Designing a nanobody against a DUF3168 domain-containing protein

The site on this DUF3168 domain-containing protein mixes nonpolar and aromatic side chains with charged residues and exposed backbone. A binder has to cover the oily surface while compensating any polar group it separates from water. All structures and binding effects here come from computation rather than measurement, and they may be mistaken.

Target sequence: MTLSDIRDYIETLTQGTVYVGPIPDKPEKIVGVYNSKHQHVYKVAIGGPQLESYGTKYVTLLVHWNKSQRETEKAGKALFEAVRATRNATVNDETIKFILPVYELQDIGVDDFGIYEMVIELAVIFEKKGNKDEE

Starting nanobody: QVQLVESGGGLVQAGGSLRLSCAASGFTSKHLVIYWYRQAPGKEREWVAAILTSSGATEYADSVKGRFTISRDNAKNTVYLQMNSLKPEDTAVYYCYVDEEGDYWGQGTQVTVSA

Computed backbone of the complex, before any changes:
């Protein structure tokens, strides 16, 4: 499960343009997808029962919307509820089983260009395809 | 040292209740997704429930939704699975599992639900 796979899925949930990583500041209706700083160092545990299990990828969504706080809040809430409703979503031969919010939806105010922003912190739970997708 | 230890399994009649515990120690992450899985004889291991320990967010397999409740006690580094309205098809070995910092499985605890 890559950050680009998650970007492709988020594109199906929002009317905004979705980027991996840094976003342009001036355009409206942008969603940025980032690796969350909650990621941990990968270790392999060998010899357990069957290996077809779930993995976790922590991501941050930056909702960079428009000059209306009300419209930005509506867009942020809509995306937040859509990700929470995720069940067995297929994207690029990957399967997202479900998504757990790390925090409630966060209003982070307005940027230097008058664009309102919200943040969504997520644990994306995906189906592992053996050991080859482990970090 | 990372460890997961399940407890609380046993024999119970259909319609009864049981509470499983998963003691998690040695993890360094503040954000753990702790899973319950189960495996019935001759069947593949299946996911039952998950909890994100930092936020308390939960999800459940459809087969147990409304009957099972996953919860946490972060002071004890323990996750619980409260199983109500048990059915014979809930008979399985129940495992806790963590993917953070590697693949960690507990030893499992047997739950047997008699008709």

Numbering runs sequentially along each chain, without an antibody scheme. Every substitution is made in the nanobody, on the best design so far, called the parent sequence.

1. What does Leu52Arg + Glu101Phe, in CDR2 and CDR3, do? It is predicted to impair binding severely, leaving no reliable pose. Binder Leu52 rests against target Leu100 and Val102, while binder Glu101 only grazes target Lys43. A charge on that nonpolar patch is plausibly costly, though either substitution could be responsible.

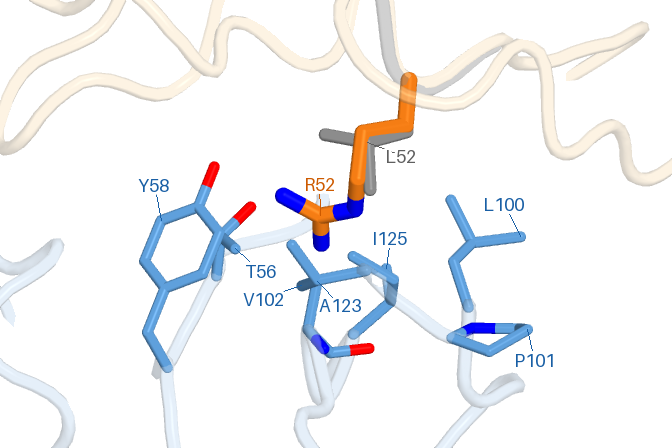
Leu52Arg is overlaid on the parent pose near target Leu100 and Val102, with the old side chain gray, the new one orange and target residues blue. These views use one predicted model apiece and draw its polar contacts as dashes; the text goes by what most predictions agree on, which may be fewer bonds.

2. How does Asp99Gly + Asp103Glu in CDR3 fare? It ranks better and becomes the parent sequence. Binder position 99 gives up a hydrogen bond to the target's Thr56 backbone and a salt bridge to its Lys128. The longer Glu103 keeps its own bridge to target Lys128 and adds packing and a hydrogen bond with target Tyr42. That reach may outweigh the losses, but the effects are not separated.

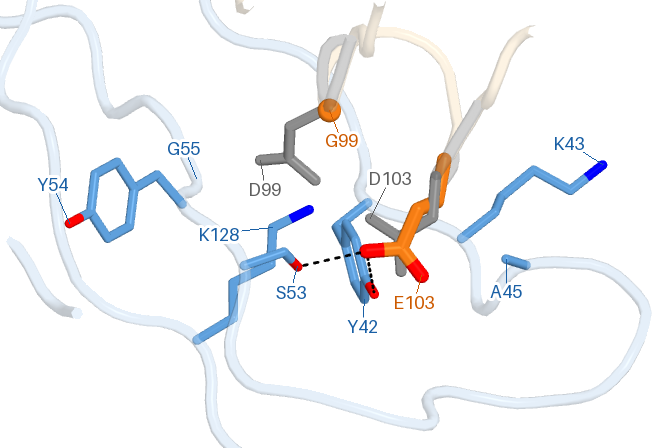
Asp99Gly + Asp103Glu is shown with target Tyr42, Tyr54 and Lys128.

3. What follows from Ser29Thr + Leu52Ile, in CDR1 and CDR2? Predicted binding is essentially unchanged, and the parent sequence stays. Binder position 29 loses contact with target His40, while isoleucine covers target Leu100 and Val102 as leucine does. Gains and losses elsewhere may roughly cancel.

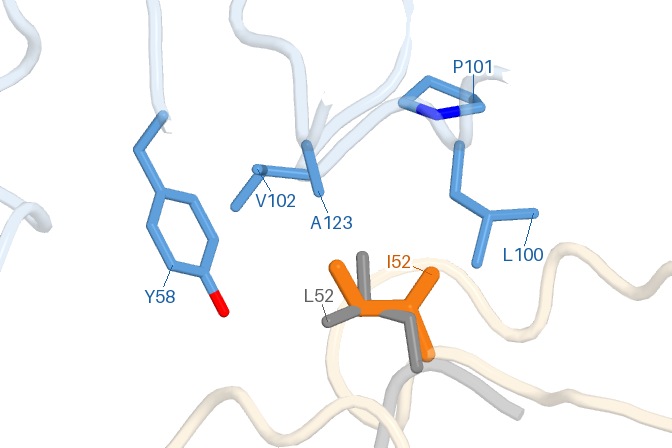
Leu52Ile appears beside target Leu100 and Val102.

4. What about Leu52Met alone? It is expected to enhance affinity greatly and is carried forward. Methionine retains the contacts with target Leu100 and Val102 and also reaches target Tyr58. Binder Ser54 gains a hydrogen bond to the target's Val102 backbone, although some contacts elsewhere disappear. A flexible, unbranched nonpolar chain probably fits this surface better than a branched one.

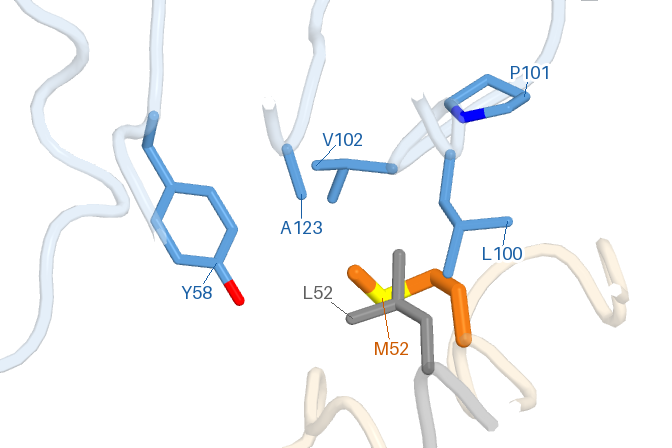
Leu52Met is drawn with target Tyr58, Leu100 and Val102.

5. Where does Met52Asp + Glu59Lys in CDR2 rank? It ranks far worse, with no dependable pose. In the parent, Met52 covers nonpolar surface and Glu59 forms salt bridges with target Arg84 and Arg87. Aspartate would bury a charge and lysine would face like charges, so either could explain the result.

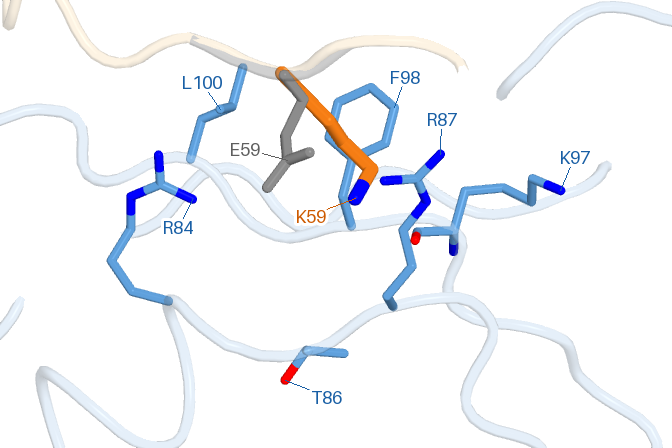
Glu59Lys is overlaid on the parent pose near target Arg84 and Arg87.

6. What is the effect of Ser55Asn + Thr58Leu, also in CDR2? The pair is predicted to diminish binding sharply. Binder Ser55 normally hydrogen-bonds to the target's Pro101 backbone, and the backbone of binder Thr58 bonds to target Arg84. Larger side chains might disturb this close approach, but the new complex is too uncertain to tell.

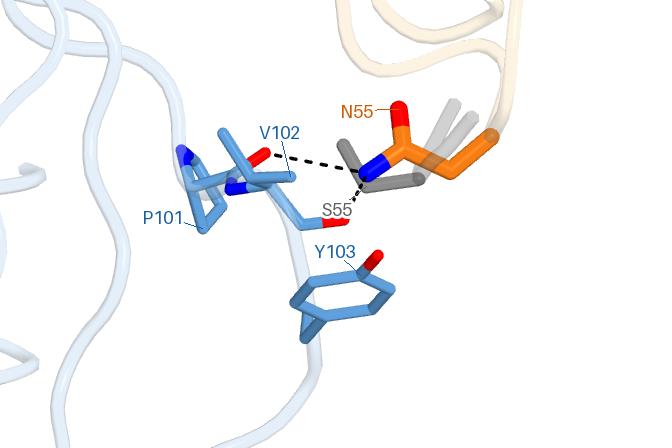
Ser55Asn is shown with target Pro101, Val102 and Tyr103.

7. How does Glu101Arg in CDR3 compare? It is expected to reduce affinity greatly, and no convincing pose emerges. Glu101 only brushes the target loop from His40 to Lys43, so direct contacts do not explain so large a loss. Arginine's bulk, or repulsion from target Lys43, may contribute.

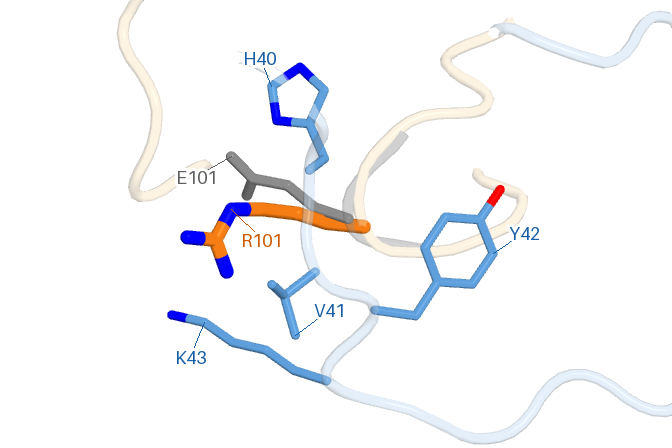
Glu101Arg is overlaid on the parent pose beside target His40 through Lys43.

8. What happens with Tyr35Val + Glu101Lys, in CDR1 and CDR3? The design ranks worse. Valine loses the packing of binder Tyr35 against target Tyr54, lysine merely skims target Tyr42, and the nanobody shifts position. The lost packing and the charge reversal are both possible causes.

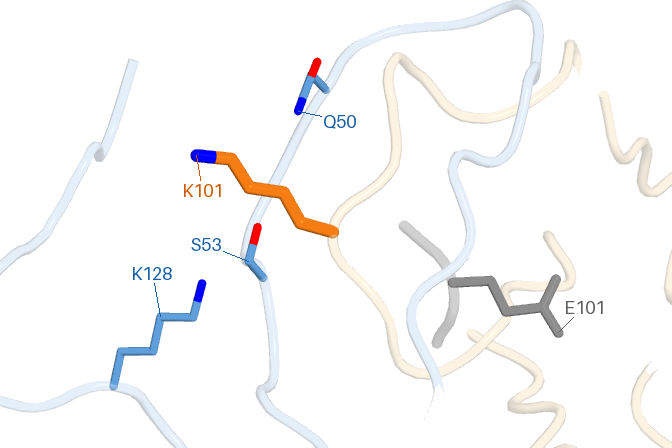
Glu101Lys is shown near target Gln50, Ser53 and Lys128, with the parent laid onto the new pose.

9. What does Thr28Trp + Val33His do in CDR1? It is predicted to impair binding heavily, leaving the pose unresolved. Binder Thr28 has no lasting target contact, whereas Val33 lies against target Leu100. A larger, polar histidine there is the likelier problem, though tryptophan cannot be excluded.

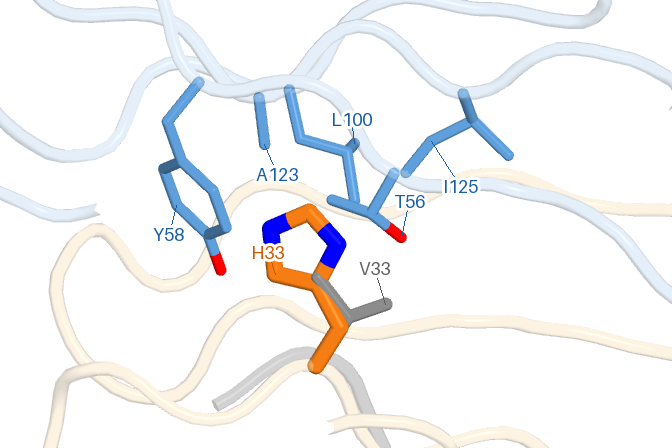
Val33His is overlaid on the parent pose near target Leu100 and Ile125.

10. How does Ser55Arg + Glu59Arg in CDR2 turn out? It ranks far worse and cannot be placed reliably. One arginine replaces a small side chain bonded to the target backbone, and the other replaces the acidic partner of target Arg84 and Arg87. Crowding and repulsion are both plausible.

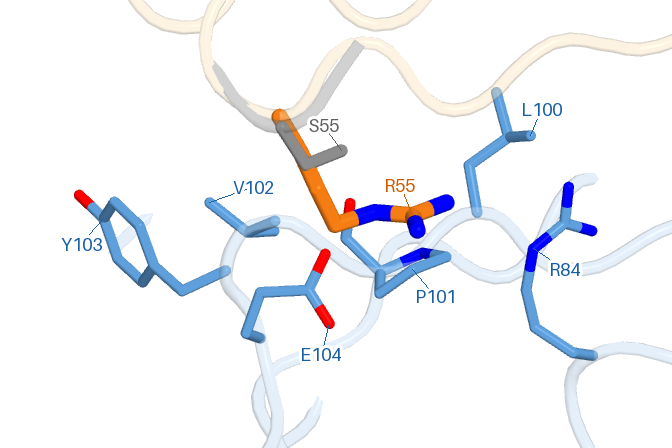
Ser55Arg is overlaid on the parent pose near target Arg84, Pro101 and Val102.

11. What comes of Tyr35Ser + Gly99Asp, in CDR1 and CDR3? The pair is predicted to boost binding and enters the parent sequence. Ser35 hydrogen-bonds to target Tyr54, and binder Tyr37 now settles against target Ser53 and Tyr54. The restored Asp99 hydrogen-bonds to target His40, Tyr42 and Thr56, while binder Met52 loses contact with target Tyr58. A smaller residue at 35 may let this polar network form, but neither substitution earns the credit alone.

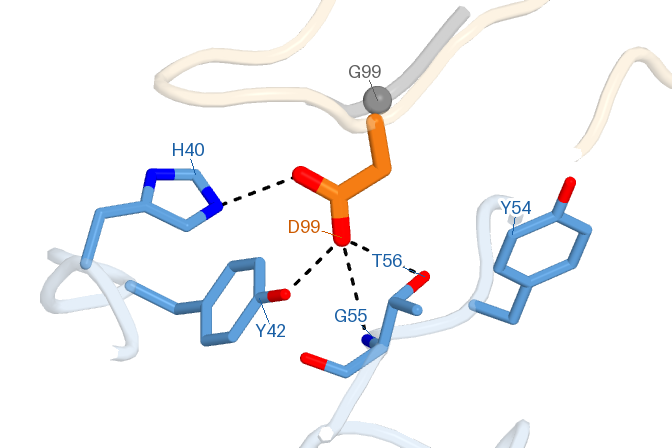
Gly99Asp is drawn among target His40, Tyr42 and Thr56.

12. What does Ser55Gly in CDR2 change? It is expected to reduce affinity substantially. Serine hydrogen-bonds to the target's Pro101 backbone and pairs backbone to backbone with its Val102, whereas glycine keeps only a faint contact with Val102. Losing the hydroxyl and loosening the loop probably both matter.

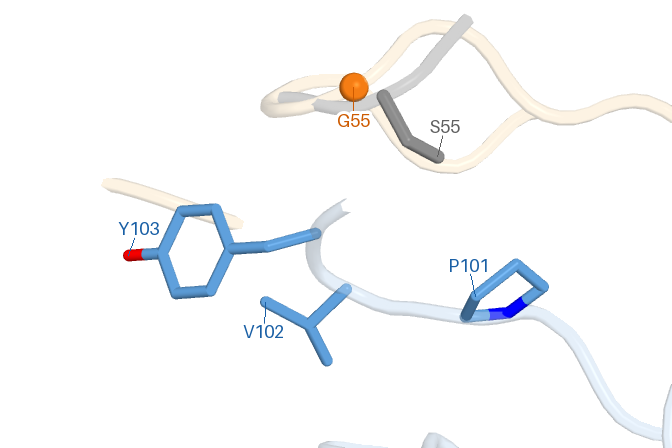
Ser55Gly appears beside target Pro101, Val102 and Tyr103.

13. How does Glu59Leu + Asp99Glu, in CDR2 and CDR3, fare? It ranks far worse, without a trustworthy pose. Leucine cannot keep the salt bridge to target Arg84, and glutamate may be too long for the bonds aspartate makes to target His40, Tyr42 and Thr56. Their separate costs are unknown.

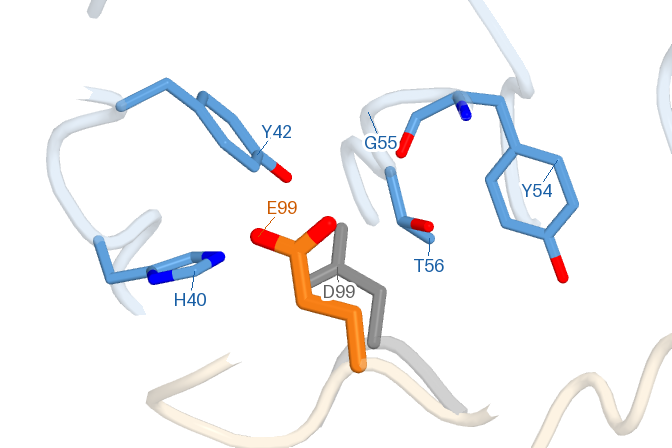
Asp99Glu is overlaid on the parent pose near target His40, Tyr42 and Thr56.

14. What follows from Ser35Val in CDR1? It is predicted to diminish binding markedly. Serine's hydrogen bond and packing with target Tyr54 vanish, and valine makes no stable contact in return. Binder Tyr37 also loses its packing against target Ser53. A small side chain here seems to need a hydroxyl to engage the target tyrosine.

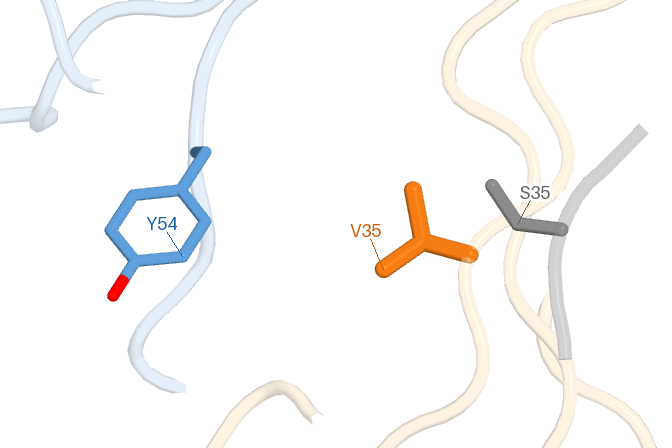
Ser35Val is shown with target Tyr54.

15. Where does Ala50Gly + Ser54Glu in CDR2 stand? It ranks far worse, and its placement is uncertain. Binder Ala50 touches target Phe98, while binder Ser54 bonds to the target's Val102 backbone and lies against its Tyr103. Removing a packing methyl group could hurt, as could forcing a long acid into serine's place.

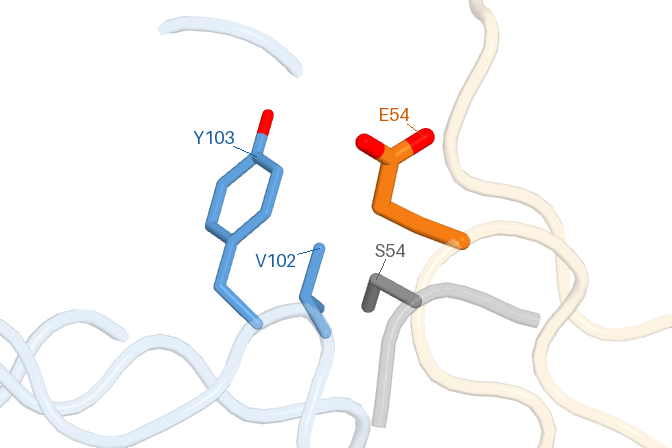
Ser54Glu is drawn beside target Val102 and Tyr103.

16. What is the effect of Ser55Tyr + Thr58Val in CDR2? It is expected to reduce affinity. Tyrosine spreads over target Phe80 and Pro101 through Glu104 but forfeits serine's hydrogen bonds, and binder position 58 loses its backbone bond to target Arg84. Broader packing apparently fails to repay these losses.

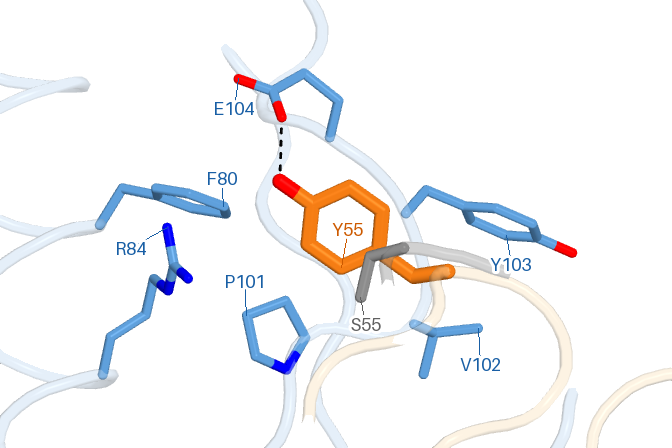
Ser55Tyr appears with target Phe80 and Pro101 through Glu104.

17. How does Met52Asp + Tyr97Ile, in CDR2 and CDR3, compare? It is predicted to impair binding severely, with no credible pose. Aspartate would put a charge against target Leu100 and Val102. Isoleucine removes a ring that lies on target Ser53 and Tyr54, along with a hydrogen bond to the latter's backbone. Either change could be damaging.

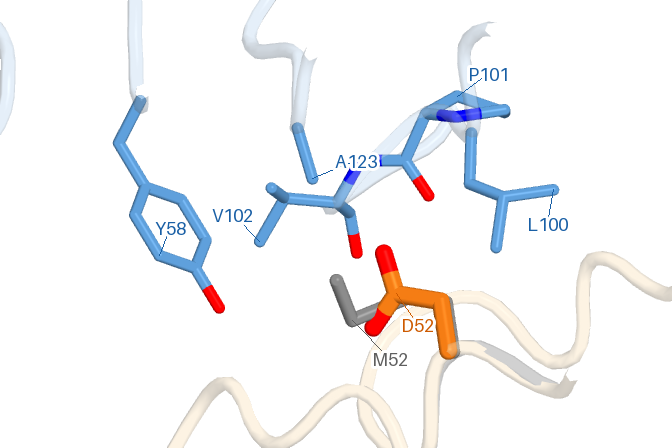
Met52Asp is overlaid on the parent pose near target Leu100 and Val102.

Design 11 is the best overall, ranking far better than the start and having a confidently predicted interface. Its net change is Tyr35Ser + Leu52Met + Asp103Glu, since position 99 returns to aspartate.

Final nanobody: QVQLVESGGGLVQAGGSLRLSCAASGFTSKHLVISWYRQAPGKEREWVAAIMTSSGATEYADSVKGRFTISRDNAKNTVYLQMNSLKPEDTAVYYCYVDEEGEYWGQGTQVTVSA

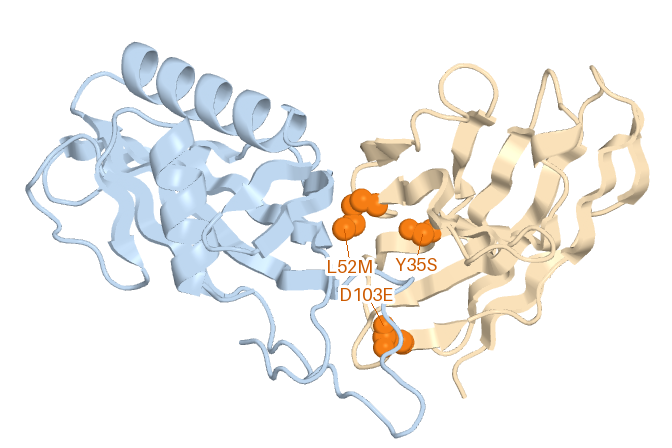
The whole final complex shows the target in pale blue and the binder in pale orange, with side chains that differ from the start as orange spheres.

The predictions favor nonpolar cover for target Phe98, Leu100, Val102 and Ile125, supplied by binder Val33, Trp47, Ala50 and Met52. Methionine at 52 has the clearest support, because it is the only improvement made by a single substitution.

Around that patch, they favor short polar side chains: binder Ser35 against target Tyr54, and binder Ser54 and Ser55 along the target backbone at Pro101 and Val102. Single substitutions support the serines at 35 and 55. Binder Tyr37 and Tyr97 add aromatic packing and hydrogen bonds at target Tyr54.

Acids complete the modelled interface, with binder Glu59, Asp62, Glu100 and Glu103 pairing with target Arg84, Arg87, Lys37 and Lys128, respectively. Binder Asp99 bonds to target His40, Tyr42 and Thr56, although its value may depend on its neighbours.

The predictions disfavor positive charge at binder position 101, valine at 35 and glycine at 55. On the weaker evidence of paired substitutions, they also argue against charge at 52, bulk at 33, 54 or 55, and loss of the acid at 59.